# Fitting a minibinder to a transglycosylase SLT domain

A surface of aromatic and aliphatic side chains bordered by charges poses a double problem: a binder must cover the nonpolar middle while accommodating the polar rim. Such a site, formed mostly by helices, occurs on this target, a transglycosylase SLT domain-containing protein from Gammaproteobacteria. All structures and binding outcomes described here were computed, not measured.

Target sequence: MKVSCLLFLLLFSVSSFGSDCFDKAGRDYHIDPDLLRAIAFRESSHRDTALNVKSQQEYAVGRMQIHSQNFAHLADFGITPQNLYADGCLNIYTGAYYLAIAFKRWGVNWDAVGAYNAGFKKDDKQDMKRRQYAQEVNKIYMSYKNSK

Starting binder sequence: QMSATLRIKMEFIKFLLRRRNPNSENGESLVEQLEELFEAFVDGKDDDDDDDEDIKDFAKTILEKFGLNQ

The two are predicted to dock like this:
Amino acid sequence: MKVSCLLFLLLFSVSSFGSDCFDKAGRDYHIDPDLLRAIAFRESSHRDTALNVKSQQEYAVGRMQIHSQNFAHLADFGITPQNLYADGCLNIYTGAYYLAIAFKRWGVNWDAVGAYNAGFKKDDKQDMKRRQYAQEVNKIYMSYKNSK
Amino acid sequence: QMSATLRIKMEFIKFLLRRRNPNSENGESLVEQLEELFEAFVDGKDDDDDDDEDIKDFAKTILEKFGLNQ
Repeated sequence: MKVSCLLFLLLFSVSSFGSDCFDKAGRDYHIDPDLLRAIAFRESSHRDTALNVKSQQEYAVGRMQIHSQNFAHLADFGITPQNLYADGCLNIYTGAYYLAIAFKRWGVNWDAVGAYNAGFKKDDKQDMKRRQYAQEVNKIYMSYKNSK
Repeated sequence: QMSATLRIKMEFIKFLLRRRNPNSENGESLVEQLEELFEAFVDGKDDDDDDDEDIKDFAKTILEKFGLNQ
């Protein structure tokens, strides 16, 4: 009696597949969760503790590399940089939120994916940065699709 | 007719409500309250009245009401 129930419960507990934060964010924002995973890999190699510091006032935090320029806006939601560092699921969902904004602004396309990293400023330098980023993410994304 | 901006913010707020209220019954009850307030906000606007400032004010009010901005 008890052994069968315990094994069944352990199998359910371990899965958490239905509650994977990339899957949840992708469902909520209608974004392929493998695209979110590709961004996370490009940004941090899937490390929640990733911290990219350019200066005291310019840095990026966590799995999706949430940039400090967004911290004033996120503070309106009660989200601190410490929260983004300590909570990987919050970090993933926050990244998806900003990608959804990029898709709303420029359409669902690779230029919008490039804007996740390089922003929306229209000049040749930023356009090149957006294209380079999008190509790198696309390569990772396609590797996920080819391995399934 | 709701702007995509409001929908994107609403999904974020729902996520935060559920996450800060991990008892699924409590979190879902707060999400239902949010959805009622959201529908009232939409019903109170003209179909062609899609002011970004009104959306920002609504989102700020919701965040304050549910204690999400602390």

The 70-residue binder began with its first helix against the target, placing I8, F12, F15 and L16 on the nonpolar surface. Its third helix and tail lay near target F77 and G78. Each variant was made from, and compared with, the best design so far, called the baseline. All changes were in the binder.

## K9->N, G44->A, K56->Q

K9, in the first helix, grazed target H73 and Y97, while G44 and K56, in the second and third helices, had no steady contact. Changing them to asparagine, alanine and glutamine was computed to be favorable, and all three were carried forward. N9 only brushed target F77 and Y97, but binder K60 gained a salt bridge with target D76. That pairing, or alanine's preference for helices, may have helped.

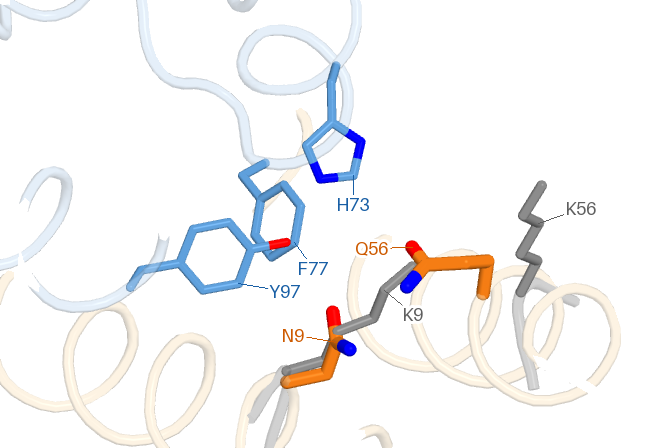
K9->N and K56->Q with target H73, F77 and Y97; old side chains are gray, new ones orange and target residues blue. In every panel, a dashed line is a polar contact in that particular model; the text counts only contacts that most of the models share.

## F15->Y, D52->E, L68->I

F15 rested on target K24, C89, L90 and Y93. D52, in the third helix, barely reached target K104, and the tail's L68 skimmed F77 and G78. The variant scored below the baseline. Y15 lost C89, although E52 formed a salt bridge with K104 and I68 settled against F77. Added contacts did not guarantee a better prediction.

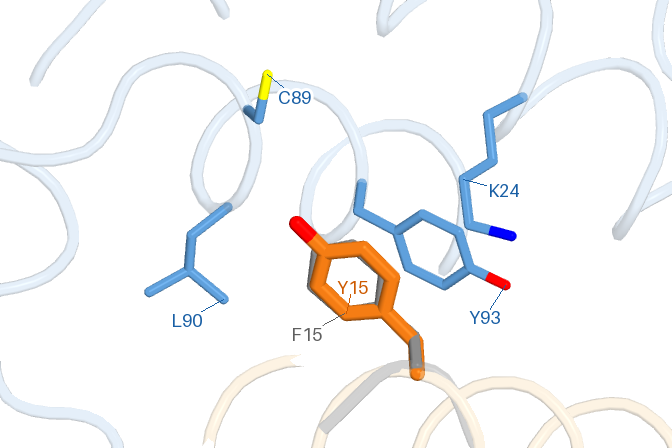
F15->Y with target K24, C89, L90 and Y93.

## R18->Q, L68->V

R18, in the first helix, lay near the like charge of target K24, and L68 lightly touched F77 and G78. Replacing both was predicted to diminish binding greatly. Q18 removed the apparent repulsion, while V68 lost steady contact and binder R19 left target L90. These modest shifts do not readily explain so large a drop.

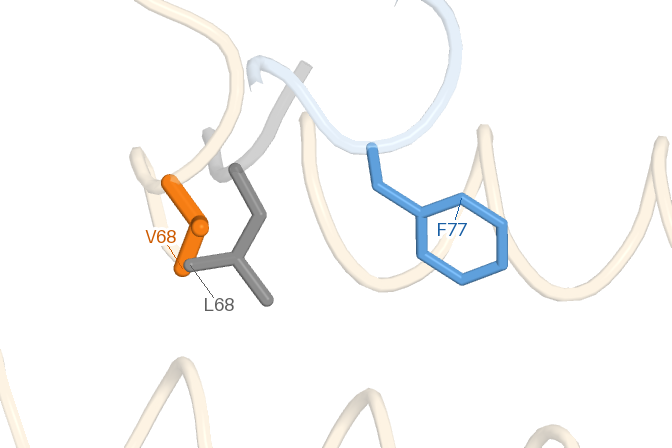
L68->V with target F77.

## F15->R, R18->K

F15 covered the patch around target L90 and Y93, with R18 beside K24. This pair of changes was computed to be strongly unfavorable. No reliable binding arrangement emerged. Since lysine preserved the charge at position 18, the likelier cause was putting charged arginine on a largely nonpolar patch.

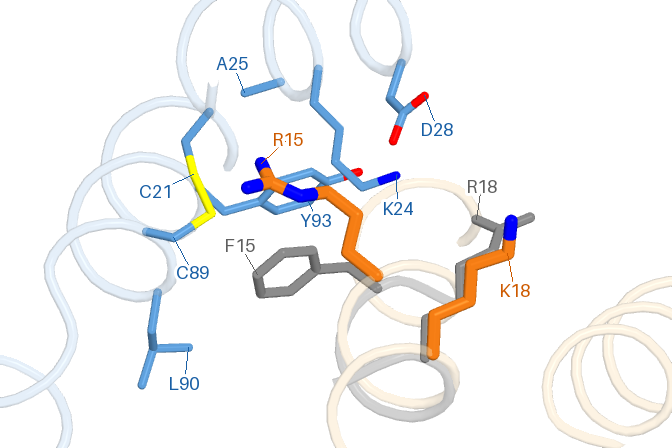
F15->R and R18->K, laid onto the earlier design's pose, with target K24, D28, L90 and Y93.

## E11->I, F15->Q

E11, in the first helix, lay against target Y29, near the like charge of D28, and hydrogen-bonded with Y93 through a backbone group. F15 spanned K24, C89, L90 and Y93. The variant scored far below the baseline. I11 contacted D28 and Y29, but Q15 kept only Y93. Losing the ring's coverage plausibly outweighed any relief of repulsion.

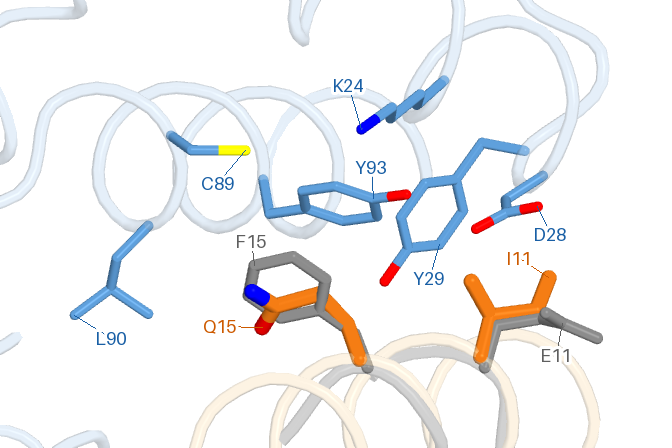
F15->Q and E11->I with target D28, Y29, C89, L90 and Y93.

## R19->H, D52->E, N69->D

R19, in the first helix, formed a salt bridge with target D87 and leaned on L90. D52 grazed target K104, and the tail's N69 skimmed A75 through G78. Together the changes were predicted to diminish binding. H19 hydrogen-bonded to D87 and touched C89, E52 made no steady contact, and D69 remained peripheral. Both the R19 salt bridge and that between K60 and target D76 disappeared, a possible reason for the decline.

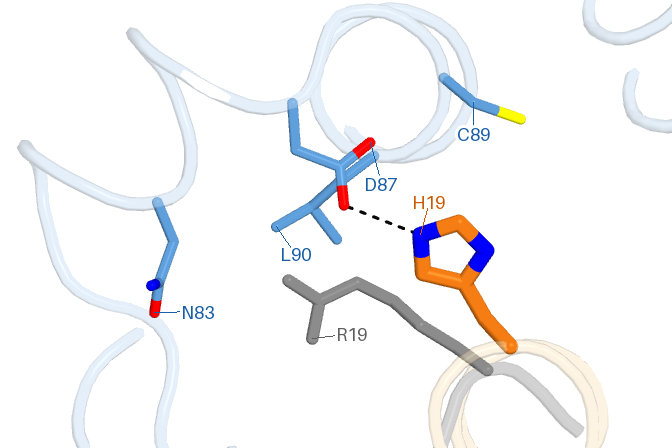
R19->H with target D87, C89 and L90.

## G27->A, N69->D

G27, in the second helix, had no steady target contact, and N69 only brushed target A75 through G78. This variant scored above the baseline and replaced it. Neither new residue gained contacts, but binder N9 hydrogen-bonded to target Y97, and binder R20 to the backbone of F77 and G78. Those bonds had also appeared in the preceding variant, so helix stabilization by alanine is another candidate explanation.

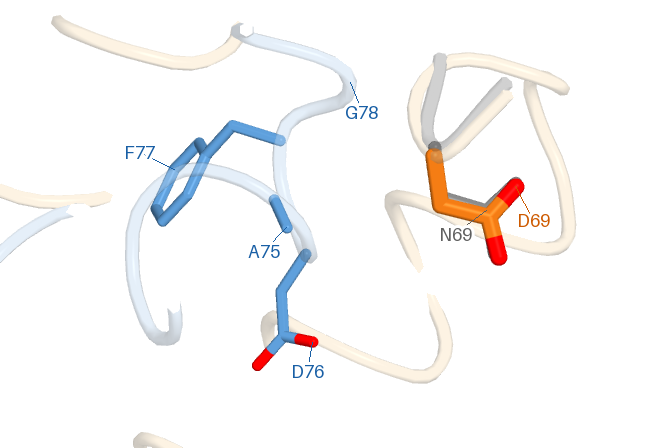
N69->D with target A75, D76, F77 and G78.

## T5->S, I13->V

In the first helix, T5 hydrogen-bonded to target K104 and I13 lay against F77. Trimming a carbon from each was computed to be strongly unfavorable. S5 barely reached K104, and binder D52 lost a salt bridge it had by then formed with that lysine. V13 still met F77, so the contacts did not reveal which change mattered more.

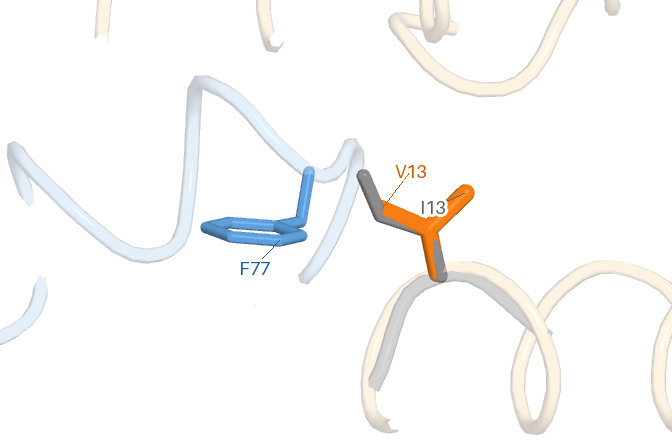
I13->V with target F77.

## I8->L, E11->D, F12->H

I8 nestled among target Y29, Y97, A100 and I101, and E11 adjoined Y29 and D28. F12 contacted L74, F77, I79, Y93, T94 and Y97. Changing all three was predicted to diminish binding sharply. The complex could not be modelled with confidence. Polar histidine probably suited the nonpolar center poorly, though the other changes may have contributed.

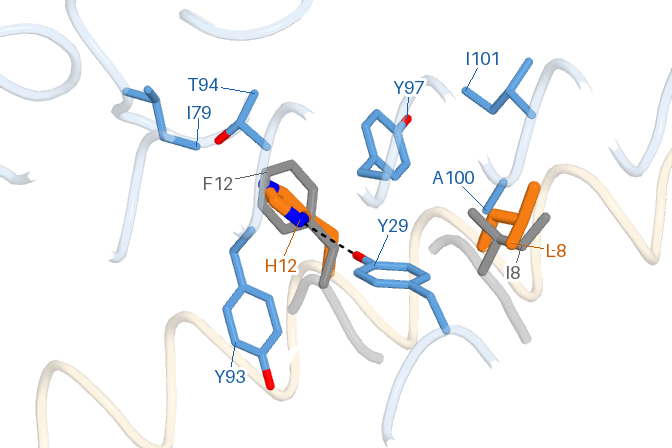
F12->H and I8->L with target Y29, I79, Y93, Y97 and I101.

## I13->V, D52->E

I13 touched target F77, and D52 paired with K104. The variant fell far below the baseline in the predictions. V13 retained F77, whereas E52 lost the salt bridge. Both variants containing V13 had lost that bridge and fared badly, suggesting that valine subtly altered the binder's packing, though it was never tested alone.

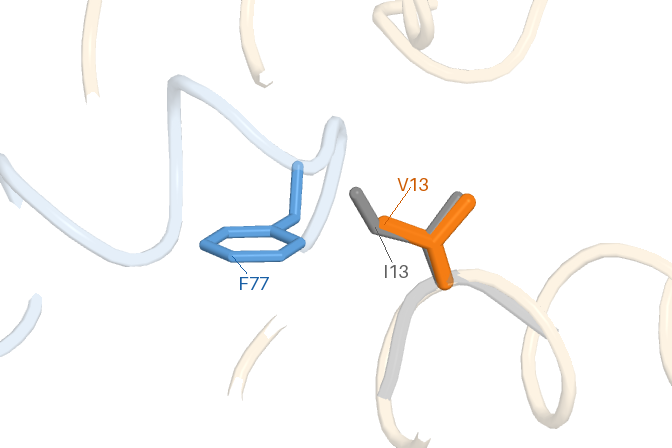
I13->V with target F77.

## T5->S, A59->V

T5 hydrogen-bonded to target K104, while A59, in the third helix, had no steady contact. The pair was predicted to boost binding and entered the baseline. S5 again barely touched K104, but V59 reached target F77 and binder L63 added contact with D76. Extra nonpolar cover for F77 was the likely benefit. Serine's acceptance here also pointed toward V13 as the earlier liability.

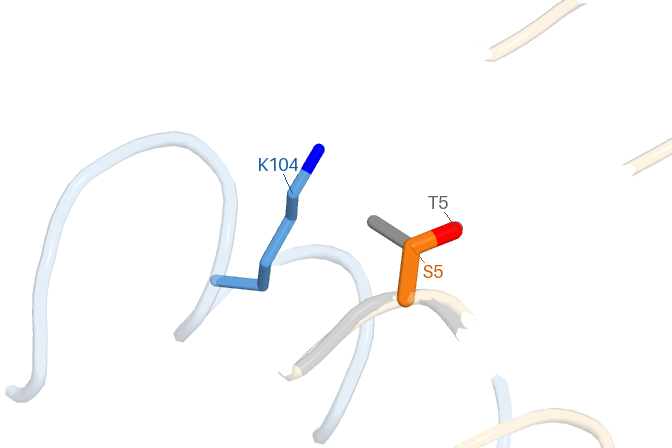
T5->S with target K104.

## F15->Y, D69->N

F15 now sat on target C89, L90 and Y93, and D69 skimmed A75 through G78. The changes were computed to be roughly neutral and were not kept. Y15 exchanged C89 for K24 and hydrogen-bonded to the L90 backbone, while N69 contacted D76. Tyrosine apparently preserved enough aromatic coverage, without a net advantage.

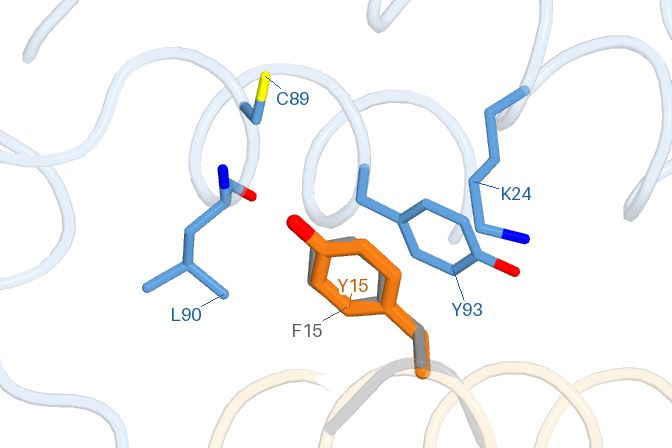
F15->Y with target K24, C89, L90 and Y93.

## R19->H, L68->Q, D69->I

R19 paired with target D87 and touched L90, L68 made a backbone-to-backbone hydrogen bond with G78, and D69 was peripheral. This combination scored below the baseline. H19 again offered D87 a hydrogen bond in place of a salt bridge, and neither Q68 nor I69 held steady contact. A weaker charge pairing and a loosened tail could both have contributed.

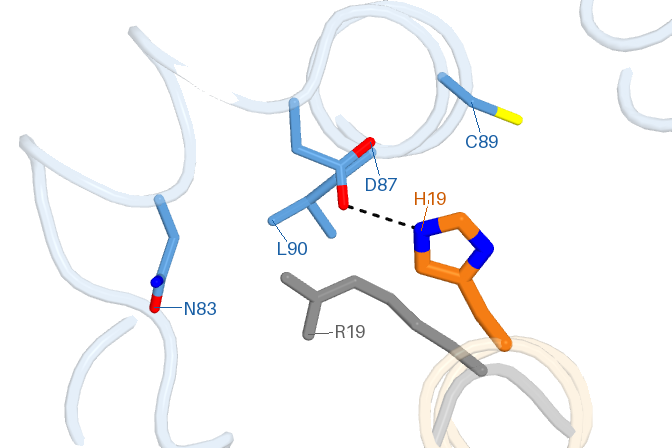
R19->H with target D87, C89 and L90.

## N9->Q, L68->Q, Q70->K

N9 hydrogen-bonded to target Y97, L68 bonded to the G78 backbone, and the terminal Q70 grazed G78. Predicted binding was greatly diminished by the changes. The longer Q9 lay against Y97 without the hydrogen bond, both tail residues disengaged, and binder K60 lost its salt bridge with target D76. The accumulated polar losses probably mattered.

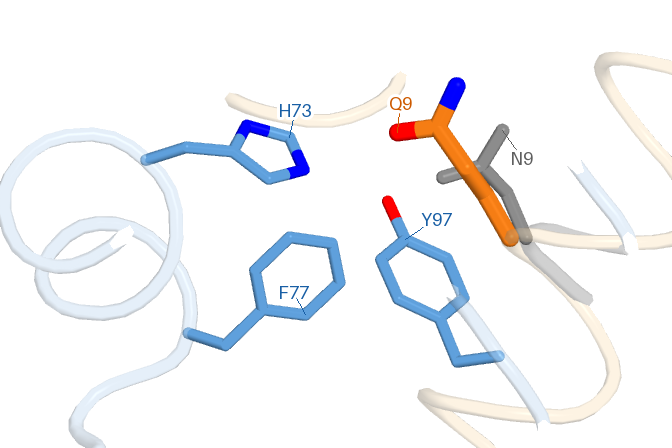
N9->Q with target H73, F77 and Y97.

## S5->Y, L68->Y

S5 barely met target K104, and L68 held the G78 backbone. Introducing tyrosine at both positions was computed to be highly unfavorable. Y5 lay against K104 and Y68 against F77, but the G78 bond vanished. Bulky rings at these edges may have disturbed the fit.

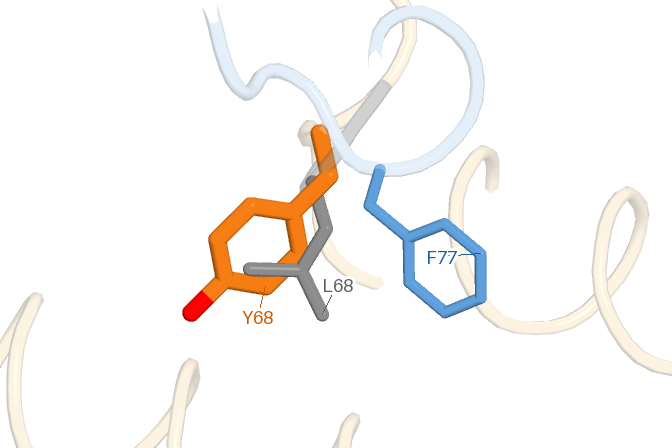
L68->Y with target F77.

## D57->S, L63->A, D69->N

In the third helix, D57 had no steady contact and L63 rested on target D76 and F77; D69 lay lightly alongside. The variant scored about level with the baseline, which was retained. S57 stayed clear of the target and A63 largely withdrew, while N69 met D76 and binder I13 regained F77. Those contacts may have compensated for the smaller side chain.

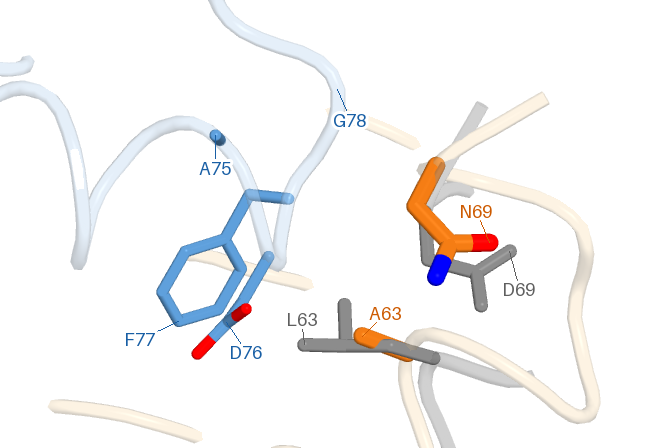
D69->N and L63->A with target A75, D76, F77 and G78.

## S5->R, R19->G

S5 lay near target K104, and R19 engaged D87 and L90. These changes were predicted to diminish binding severely. No dependable complex was obtained. Arginine may have repelled K104, while glycine removed the side chain that paired with D87 and could have destabilized the helix.

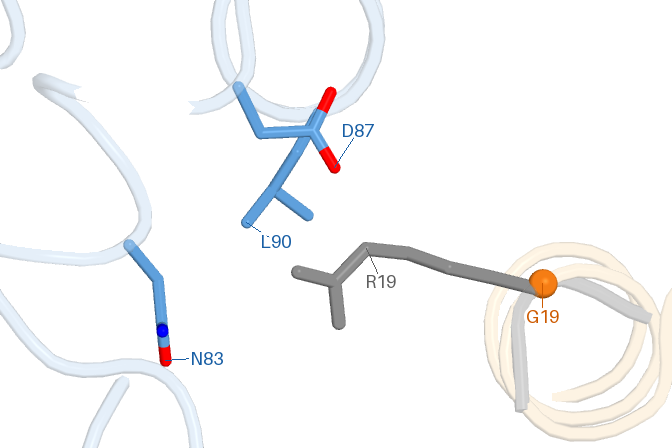
R19->G, laid onto the earlier design's pose, with target N83, D87 and L90.

## F15->L, R19->Y

F15 covered target C89, L90 and Y93, beside the salt bridge from R19 to D87. The variant scored far below the baseline. L15 retained only Y93, and Y19 hydrogen-bonded to D87 without pairing its charge. Neither touched L90, suggesting that leucine's hydrophobicity could not replace the ring's reach.

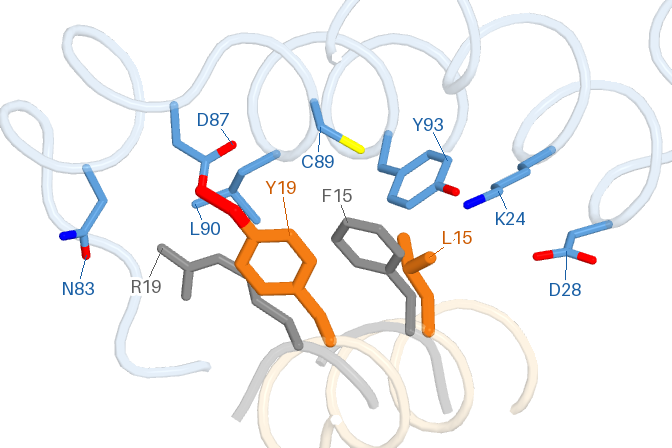
F15->L and R19->Y with target D87, C89, L90 and Y93.

## I8->P, L16->F, L63->F

I8 lay among target Y29, Y97, A100, I101 and K104, with a backbone hydrogen bond involving Y29. L16 covered F77 and I79, and L63 met D76 and F77. The combination was computed to be strongly unfavorable. Its placement on the target was uncertain. Proline probably disrupted the first helix, and the added rings may have crowded F77.

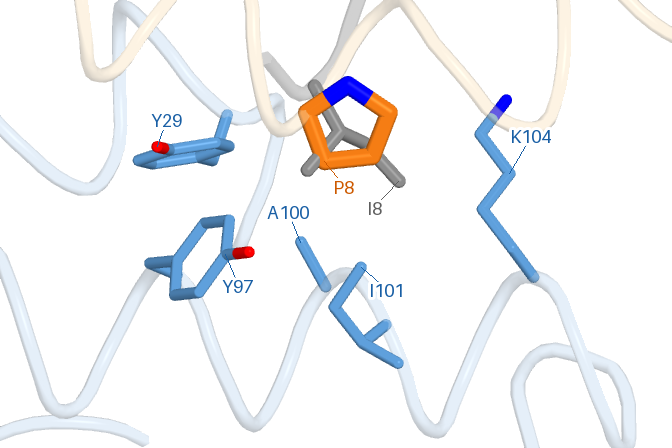
I8->P with target Y29, Y97, A100, I101 and K104.

## The resulting design

The best design carried T5->S, K9->N, G27->A, G44->A, K56->Q, A59->V and N69->D. It scored far above the start, with a confidently predicted interface.

Final binder sequence: QMSASLRINMEFIKFLLRRRNPNSENAESLVEQLEELFEAFVDAKDDDDDDDEDIQDFVKTILEKFGLDQ

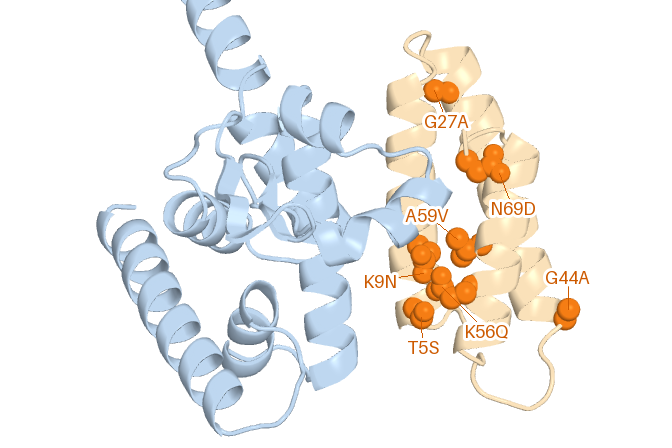
The final complex, with the target pale blue, the binder pale orange and side chains differing from the start as orange spheres.

## What this target wants from a binder

The predictions favor an intact first helix with a nonpolar face: isoleucine at binder position 8 against target Y29 and I101, phenylalanine at 12 amid F77, Y93 and Y97, an aromatic ring at 15 over L90, and leucine at 16 against F77 and I79. Isoleucine at 13 and valine at 59 were preferred near F77.

At the rim, they favor arginine at 19 for target D87, lysine at 60 for D76, asparagine at 9 for Y97, and leucine at 68 with its backbone bond to G78. Position 63 appeared more forgiving of a smaller side chain.

Because changes came in groups, individual assignments remain inferences. The predictions nevertheless argue against nonaromatic residues at 15, a polar residue at 12, proline or added glycine in the first helix, bulky residues at 5, and replacing R19 or L68.